A binder for this site on the phage integrase SAM-like domain-containing protein from Odoribacter faced two chemical tasks. It had to cover a helical surface where tyrosine, histidine and methionine lay among charged lysines, and to fit neighbouring loops that mixed nonpolar proline rings with polar backbone groups. All structures and binding effects described here came from computation rather than measurement.

Target sequence: MNKEIMKSYYPYDLRVINPSTSSTIYRIKMFDTETYFLEDSWHREIEISYKDTNYKPVLYSLNQLDSYIKVKGGISINFLDIISKLLTDYFSLIQVDPGNKWIKEILFNYFQNKSTVPFTHKIMKAIYNLLYRFHFDLDHLIESGEAIDAITLRVNPYDFYPINW

Starting sequence of the 91-residue minibinder: PSDELKDILRNLAGIIQLRRDAVASGSKEGAKHAREFLHDIKQSIREILEDAKDELSEENKNLLSQILSEIEASGEATEAQKQTVRKIAAQ

The binder met the target through its first two helices. Each mutant was compared with the working design, the best sequence up to that point.

## Mutant 1: Asn11→Leu

Asn11, in binder helix 1, rested against target Tyr110 and Thr116 and hydrogen-bonded to the backbone of Val117. Swapping it for leucine gave a predicted loss in binding. The mutant could not be placed reliably on the target. Leucine is similar in size, but its side chain cannot form hydrogen bonds, so the missing backbone bond was a likely cause.

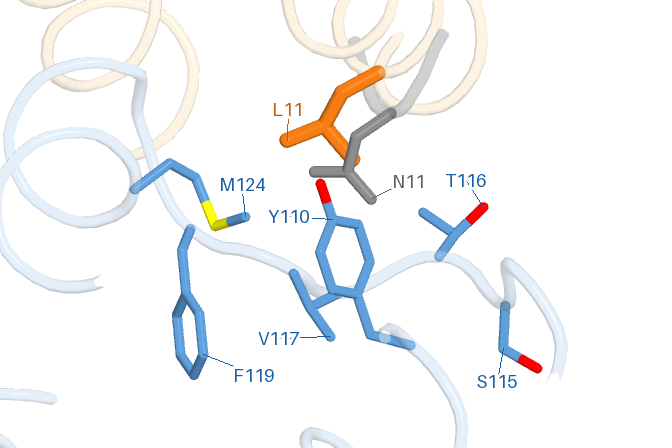
Asn11→Leu overlaid on the working design's pose, with the old side chain gray, the new one orange and target residues, including Tyr110, Thr116 and Val117, blue. Here and below, any dashes link polar atoms that lie close in one sampled model; the text goes by what most predictions agree on, which may be fewer bonds.

## Mutant 2: Arg10→Glu

This swap reversed the charge of Arg10 in helix 1, which lay against the similarly charged target Lys114 and hydrogen-bonded to its backbone. Computed binding went down, and no dependable bound arrangement emerged. Arginine's reach and backbone bond may have been worth more than relief from charge repulsion.

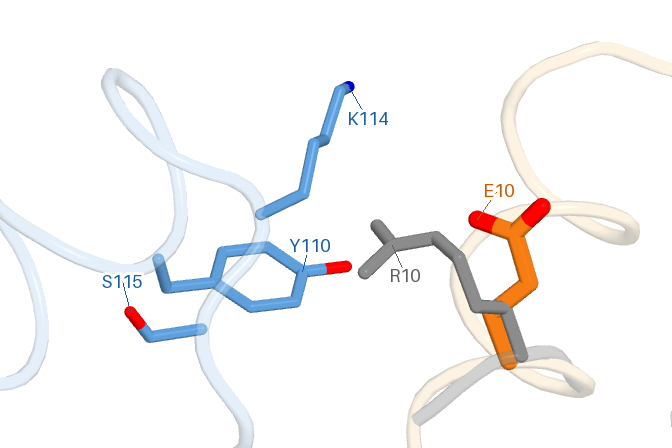
Arg10→Glu superimposed on the working design near target Tyr110, Lys114 and Ser115.

## Mutant 3: Glu47→Asn

Glu47, in binder helix 2, hydrogen-bonded to target Thr120 and to the backbone of His121 and Lys122. With asparagine there, the modelled interaction got weaker and the binder's position became uncertain. A carboxylate suits the exposed backbone NH groups at the start of a helix, and the shorter, neutral amide probably could not substitute.

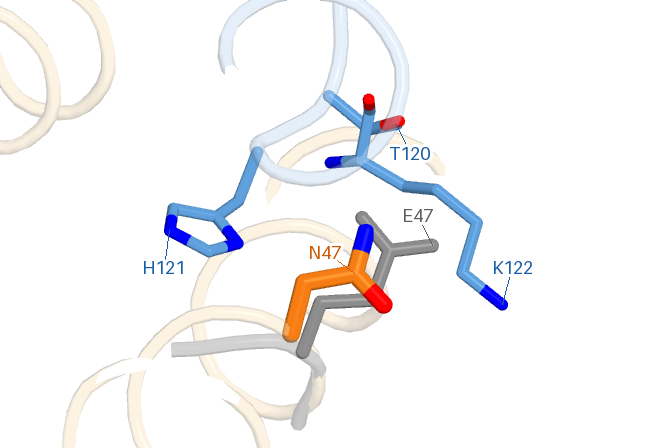
Glu47→Asn overlaid on the working design beside target Thr120, His121 and Lys122.

## Mutant 4: Ile48→Pro

Proline replaced Ile48, a helix 2 residue that leaned on target His121. The swap was predicted to destabilize the complex, so the starting sequence remained the working design. New contacts could not be assigned, but proline lacks a backbone NH and may have distorted the helix next to Glu47.

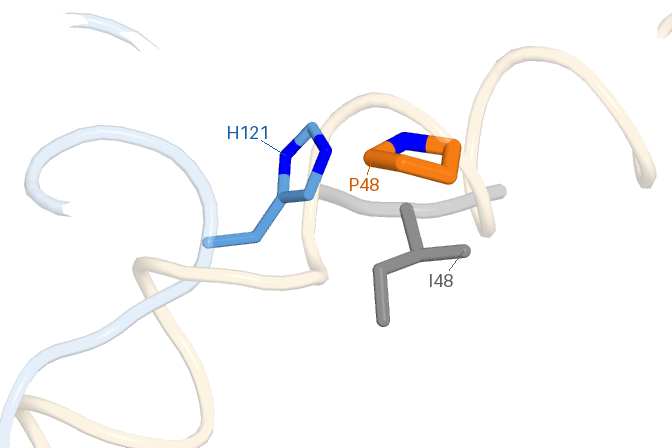
Ile48→Pro superimposed on the working design next to target His121.

## Mutant 5: Glu36→Lys

Glu36 in helix 2 had no lasting contact with the target. Changing it to lysine brought a large predicted gain, and the swap was carried forward.

Lys36 lay against target Pro98 and hydrogen-bonded to the backbone of Pro118. Binder Phe37 also met Pro118, and binder Arg10 gained a bond to the backbone of target Ser115. Lysine can donate a hydrogen bond to a backbone carbonyl, as glutamate cannot, and its charge may have better suited the loop containing target Asp97.

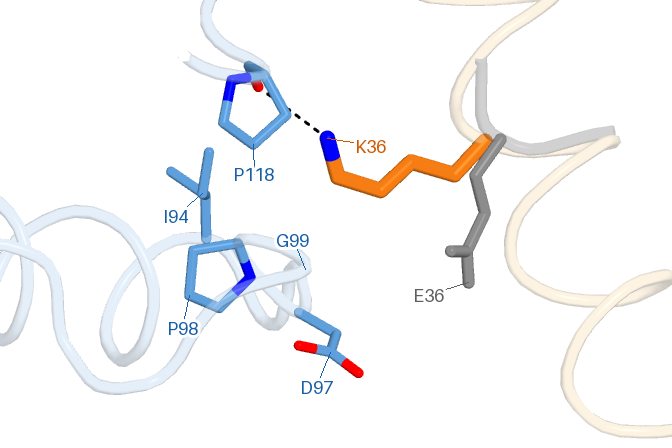
Glu36→Lys with target Asp97, Pro98 and Pro118.

## Mutant 6: Ala52→Phe

Ala52, farther along helix 2, also lacked a regular partner on the target. Computed binding went down sharply when it became phenylalanine, and the binding geometry was unresolved. Contacts did not explain the result, although the ring may have crowded its surroundings.

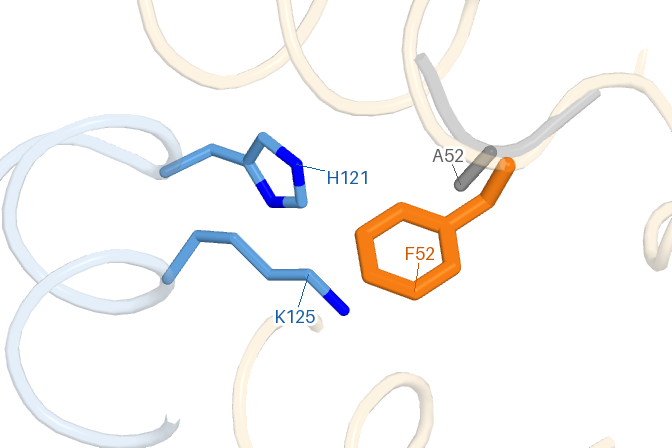
Ala52→Phe overlaid on the working design near target His121 and Lys125.

## Mutant 7: Ile48→His

Binder Ile48, still touching target His121, was next exchanged for histidine. The modelled interaction got much weaker, leaving no trustworthy placement. Taken with the proline result, this suggested a need for a nonpolar side chain that also sits well in a helix.

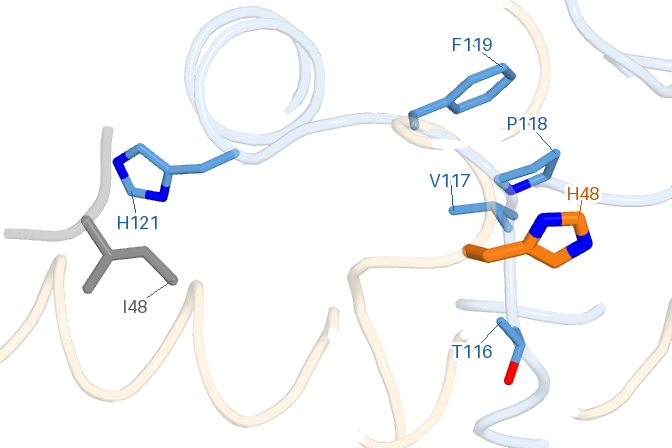
Ile48→His superimposed on the working design, with target Phe119 and His121.

## Mutant 8: Asn11→Ser

Serine shortened binder Asn11, which now touched target Tyr110, Thr116 and Val117 and retained its bond to the Val117 backbone. A large predicted loss followed, with no well-defined complex. Although polar, serine was probably too short to make the same bond and fill the same space.

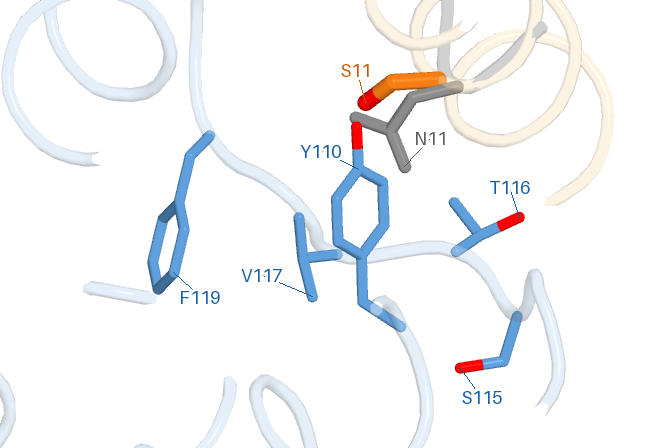
Asn11→Ser overlaid on the working design among target Tyr110, Thr116 and Val117.

## Mutant 9: Ile8→Gln

Ile8 in helix 1 nestled among target His121, Met124 and Tyr128. Glutamine in its place was predicted to destabilize the complex greatly. Its contacts could not be established, but a polar amide would probably have shed water in this largely nonpolar patch without adequate compensation.

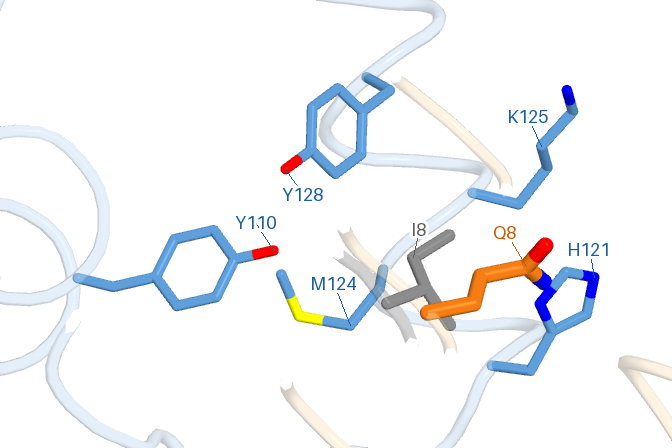
Ile8→Gln superimposed on the working design against target His121, Met124 and Tyr128.

## Mutant 10: Asn11→Tyr

Tyrosine put a large ring where binder Asn11 fitted between target Tyr110, Thr116 and Val117. Computed binding went down steeply, and the mutant had no convincing bound position. The ring was probably too bulky. Together, leucine, serine and tyrosine implied that this site needed both asparagine's size and its hydrogen bonding.

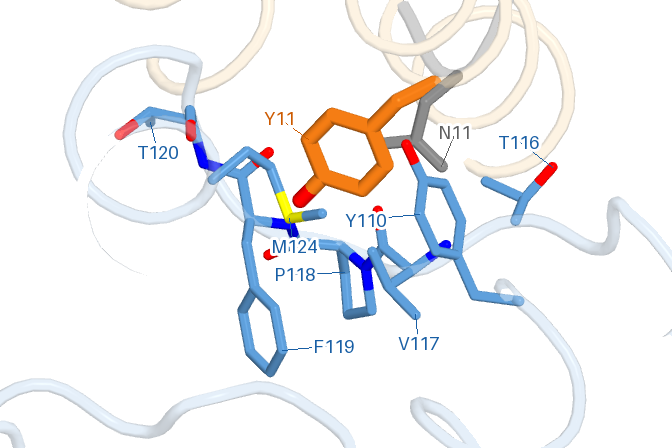
Asn11→Tyr overlaid on the working design near target Tyr110, Val117 and Phe119.

## Mutant 11: Glu4→Val

Glu4, early in helix 1, formed a salt bridge with target Lys125 and touched Tyr128. With valine, the modelled interaction got much stronger, and Val4 joined Lys36 in the working design.

Val4 contacted target Tyr128 and Tyr132, and binder Asp7 settled against Tyr128. The salt bridge disappeared, as did the bond from binder Lys36 to target Pro118 and the packing of binder Asp40 against target Thr120. Covering the aromatic rings with a compact nonpolar group apparently outweighed these costs, perhaps because exposed salt bridges often contribute little in water.

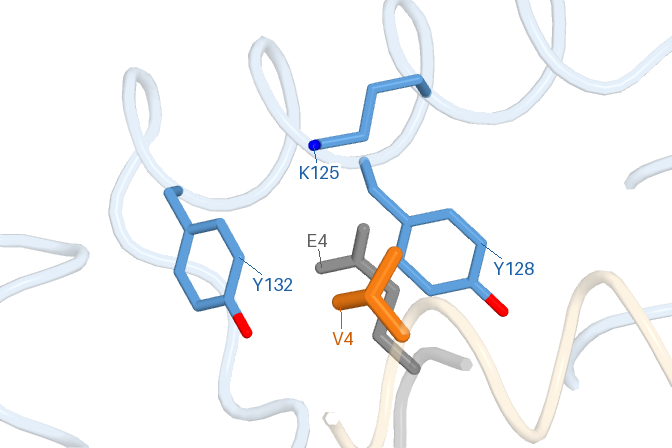
Glu4→Val with target Lys125, Tyr128 and Tyr132.

## Mutant 12: Ser44→His

Ser44 in helix 2 sat against target Thr120 and hydrogen-bonded to the His121 backbone. The swap to histidine produced a predicted loss.

His44 touched both residues but lacked the backbone bond. Binder Asp51 gained contact with His121, while binder Asp7, Ile15 and Lys36 lost their packing against target Tyr128, Pro118 and Pro98, respectively. The larger side chain may have shifted the whole binder.

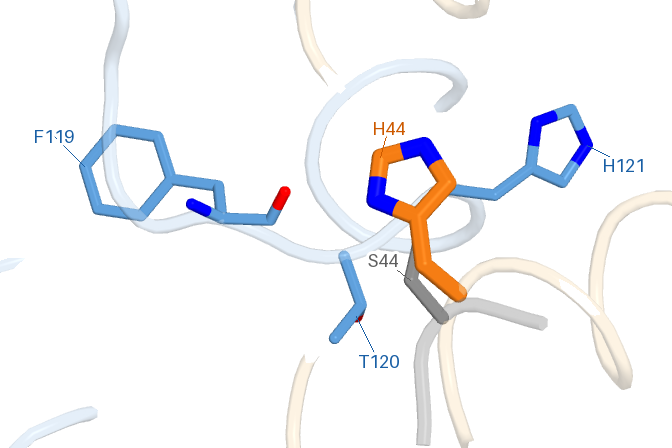
Ser44→His beside target Phe119, Thr120 and His121.

## Mutant 13: Val4→Ala

Binder Val4, which spanned target Tyr128 and Tyr132, was trimmed to alanine. Computed binding went down. Ala4 reached only Tyr128, and binder Lys36 and Phe37 parted from target Pro98 and Pro118. Valine's advantage therefore seemed to involve nonpolar bulk, beyond simply removing glutamate's charge.

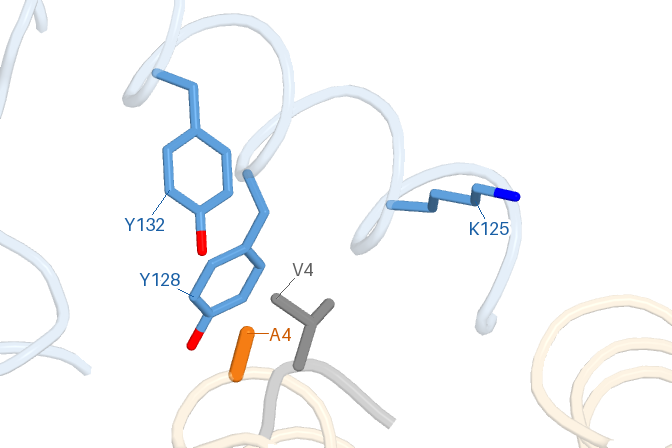
Val4→Ala near target Lys125, Tyr128 and Tyr132.

## Mutant 14: Ile8→Ser

In the working design, Ile8 touched target His121 and Met124. Replacing it with serine was predicted to destabilize the complex.

Ser8 contacted and hydrogen-bonded to His121 but missed Met124. Binder Asp7 gained a hydrogen bond to target Tyr110 and a salt bridge with Lys114, and binder Val4 traded target Tyr132 for Lys125. Binder Asn11 and Lys36 lost contact with target Tyr110 and Pro98, respectively. As with glutamine, polarity appeared to be a poor exchange for isoleucine's nonpolar fit.

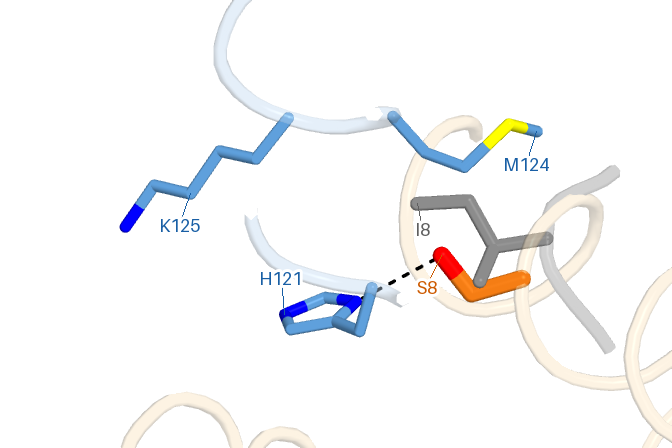
Ile8→Ser with target His121, Met124 and Lys125.

## Mutant 15: Asp40→His

Asp40 in helix 2 only grazed target Pro118 and Thr120. The modelled interaction got weaker with histidine, and the swap was not kept. His40 lay against both residues and hydrogen-bonded to the Pro118 backbone, but binder Lys36 lost contact with target Pro98. That trade may have been unfavourable, though contacts alone did not settle the cause.

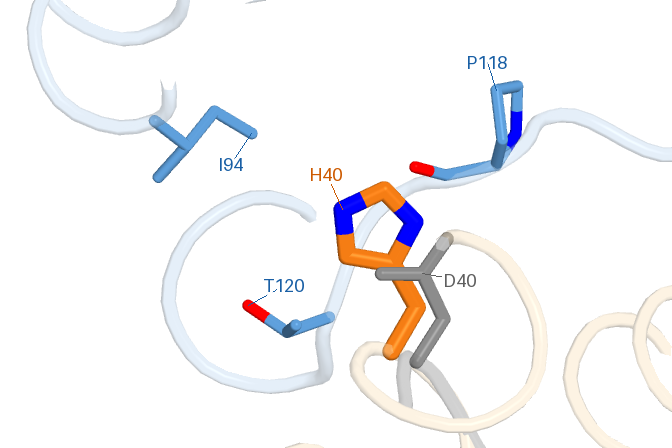
Asp40→His near target Ile94, Pro118 and Thr120.

## What the predictions favoured

The best design combined Glu4→Val and Glu36→Lys, for a large predicted gain over the start.

Final sequence: PSDVLKDILRNLAGIIQLRRDAVASGSKEGAKHARKFLHDIKQSIREILEDAKDELSEENKNLLSQILSEIEASGEATEAQKQTVRKIAAQ

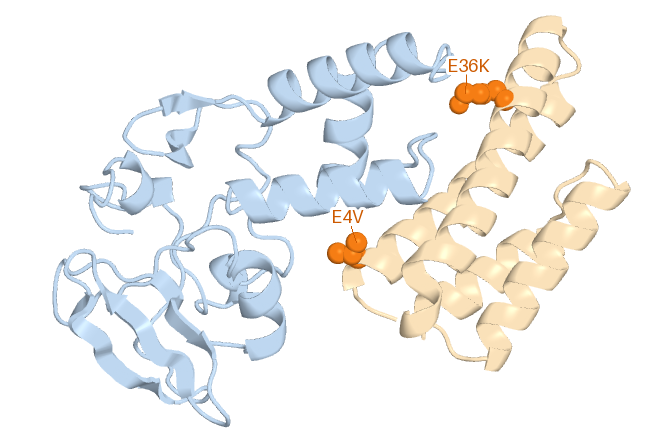
The final complex, with the target pale blue, the binder pale orange and the changed side chains, Val4 and Lys36, as orange spheres.

On binder helix 1, the predictions favoured branched nonpolar side chains facing the target's helical surface: Val4 against Tyr128 and Tyr132, and Ile8 against His121 and Met124. Toward the adjacent target loop, they favoured a long Arg10 beside Lys114 and the amide of Asn11 bonded to the Val117 backbone.

On helix 2, they favoured Lys36, which in the final model touched target Pro98 and bonded to its backbone. Around target Thr120, His121 and Lys122, the preferred set was a small hydrogen-bonding Ser44, the carboxylate of Glu47 and a nonpolar Ile48.

The modelled results argued against polar residues at binder position 8, glutamate at 4 or 10, alanine at 4, proline or histidine at 48, and rings at 40, 44 or 52. They also discouraged replacing Asn11 or Glu47, whose fit to the target's backbone seemed to depend on both length and chemistry.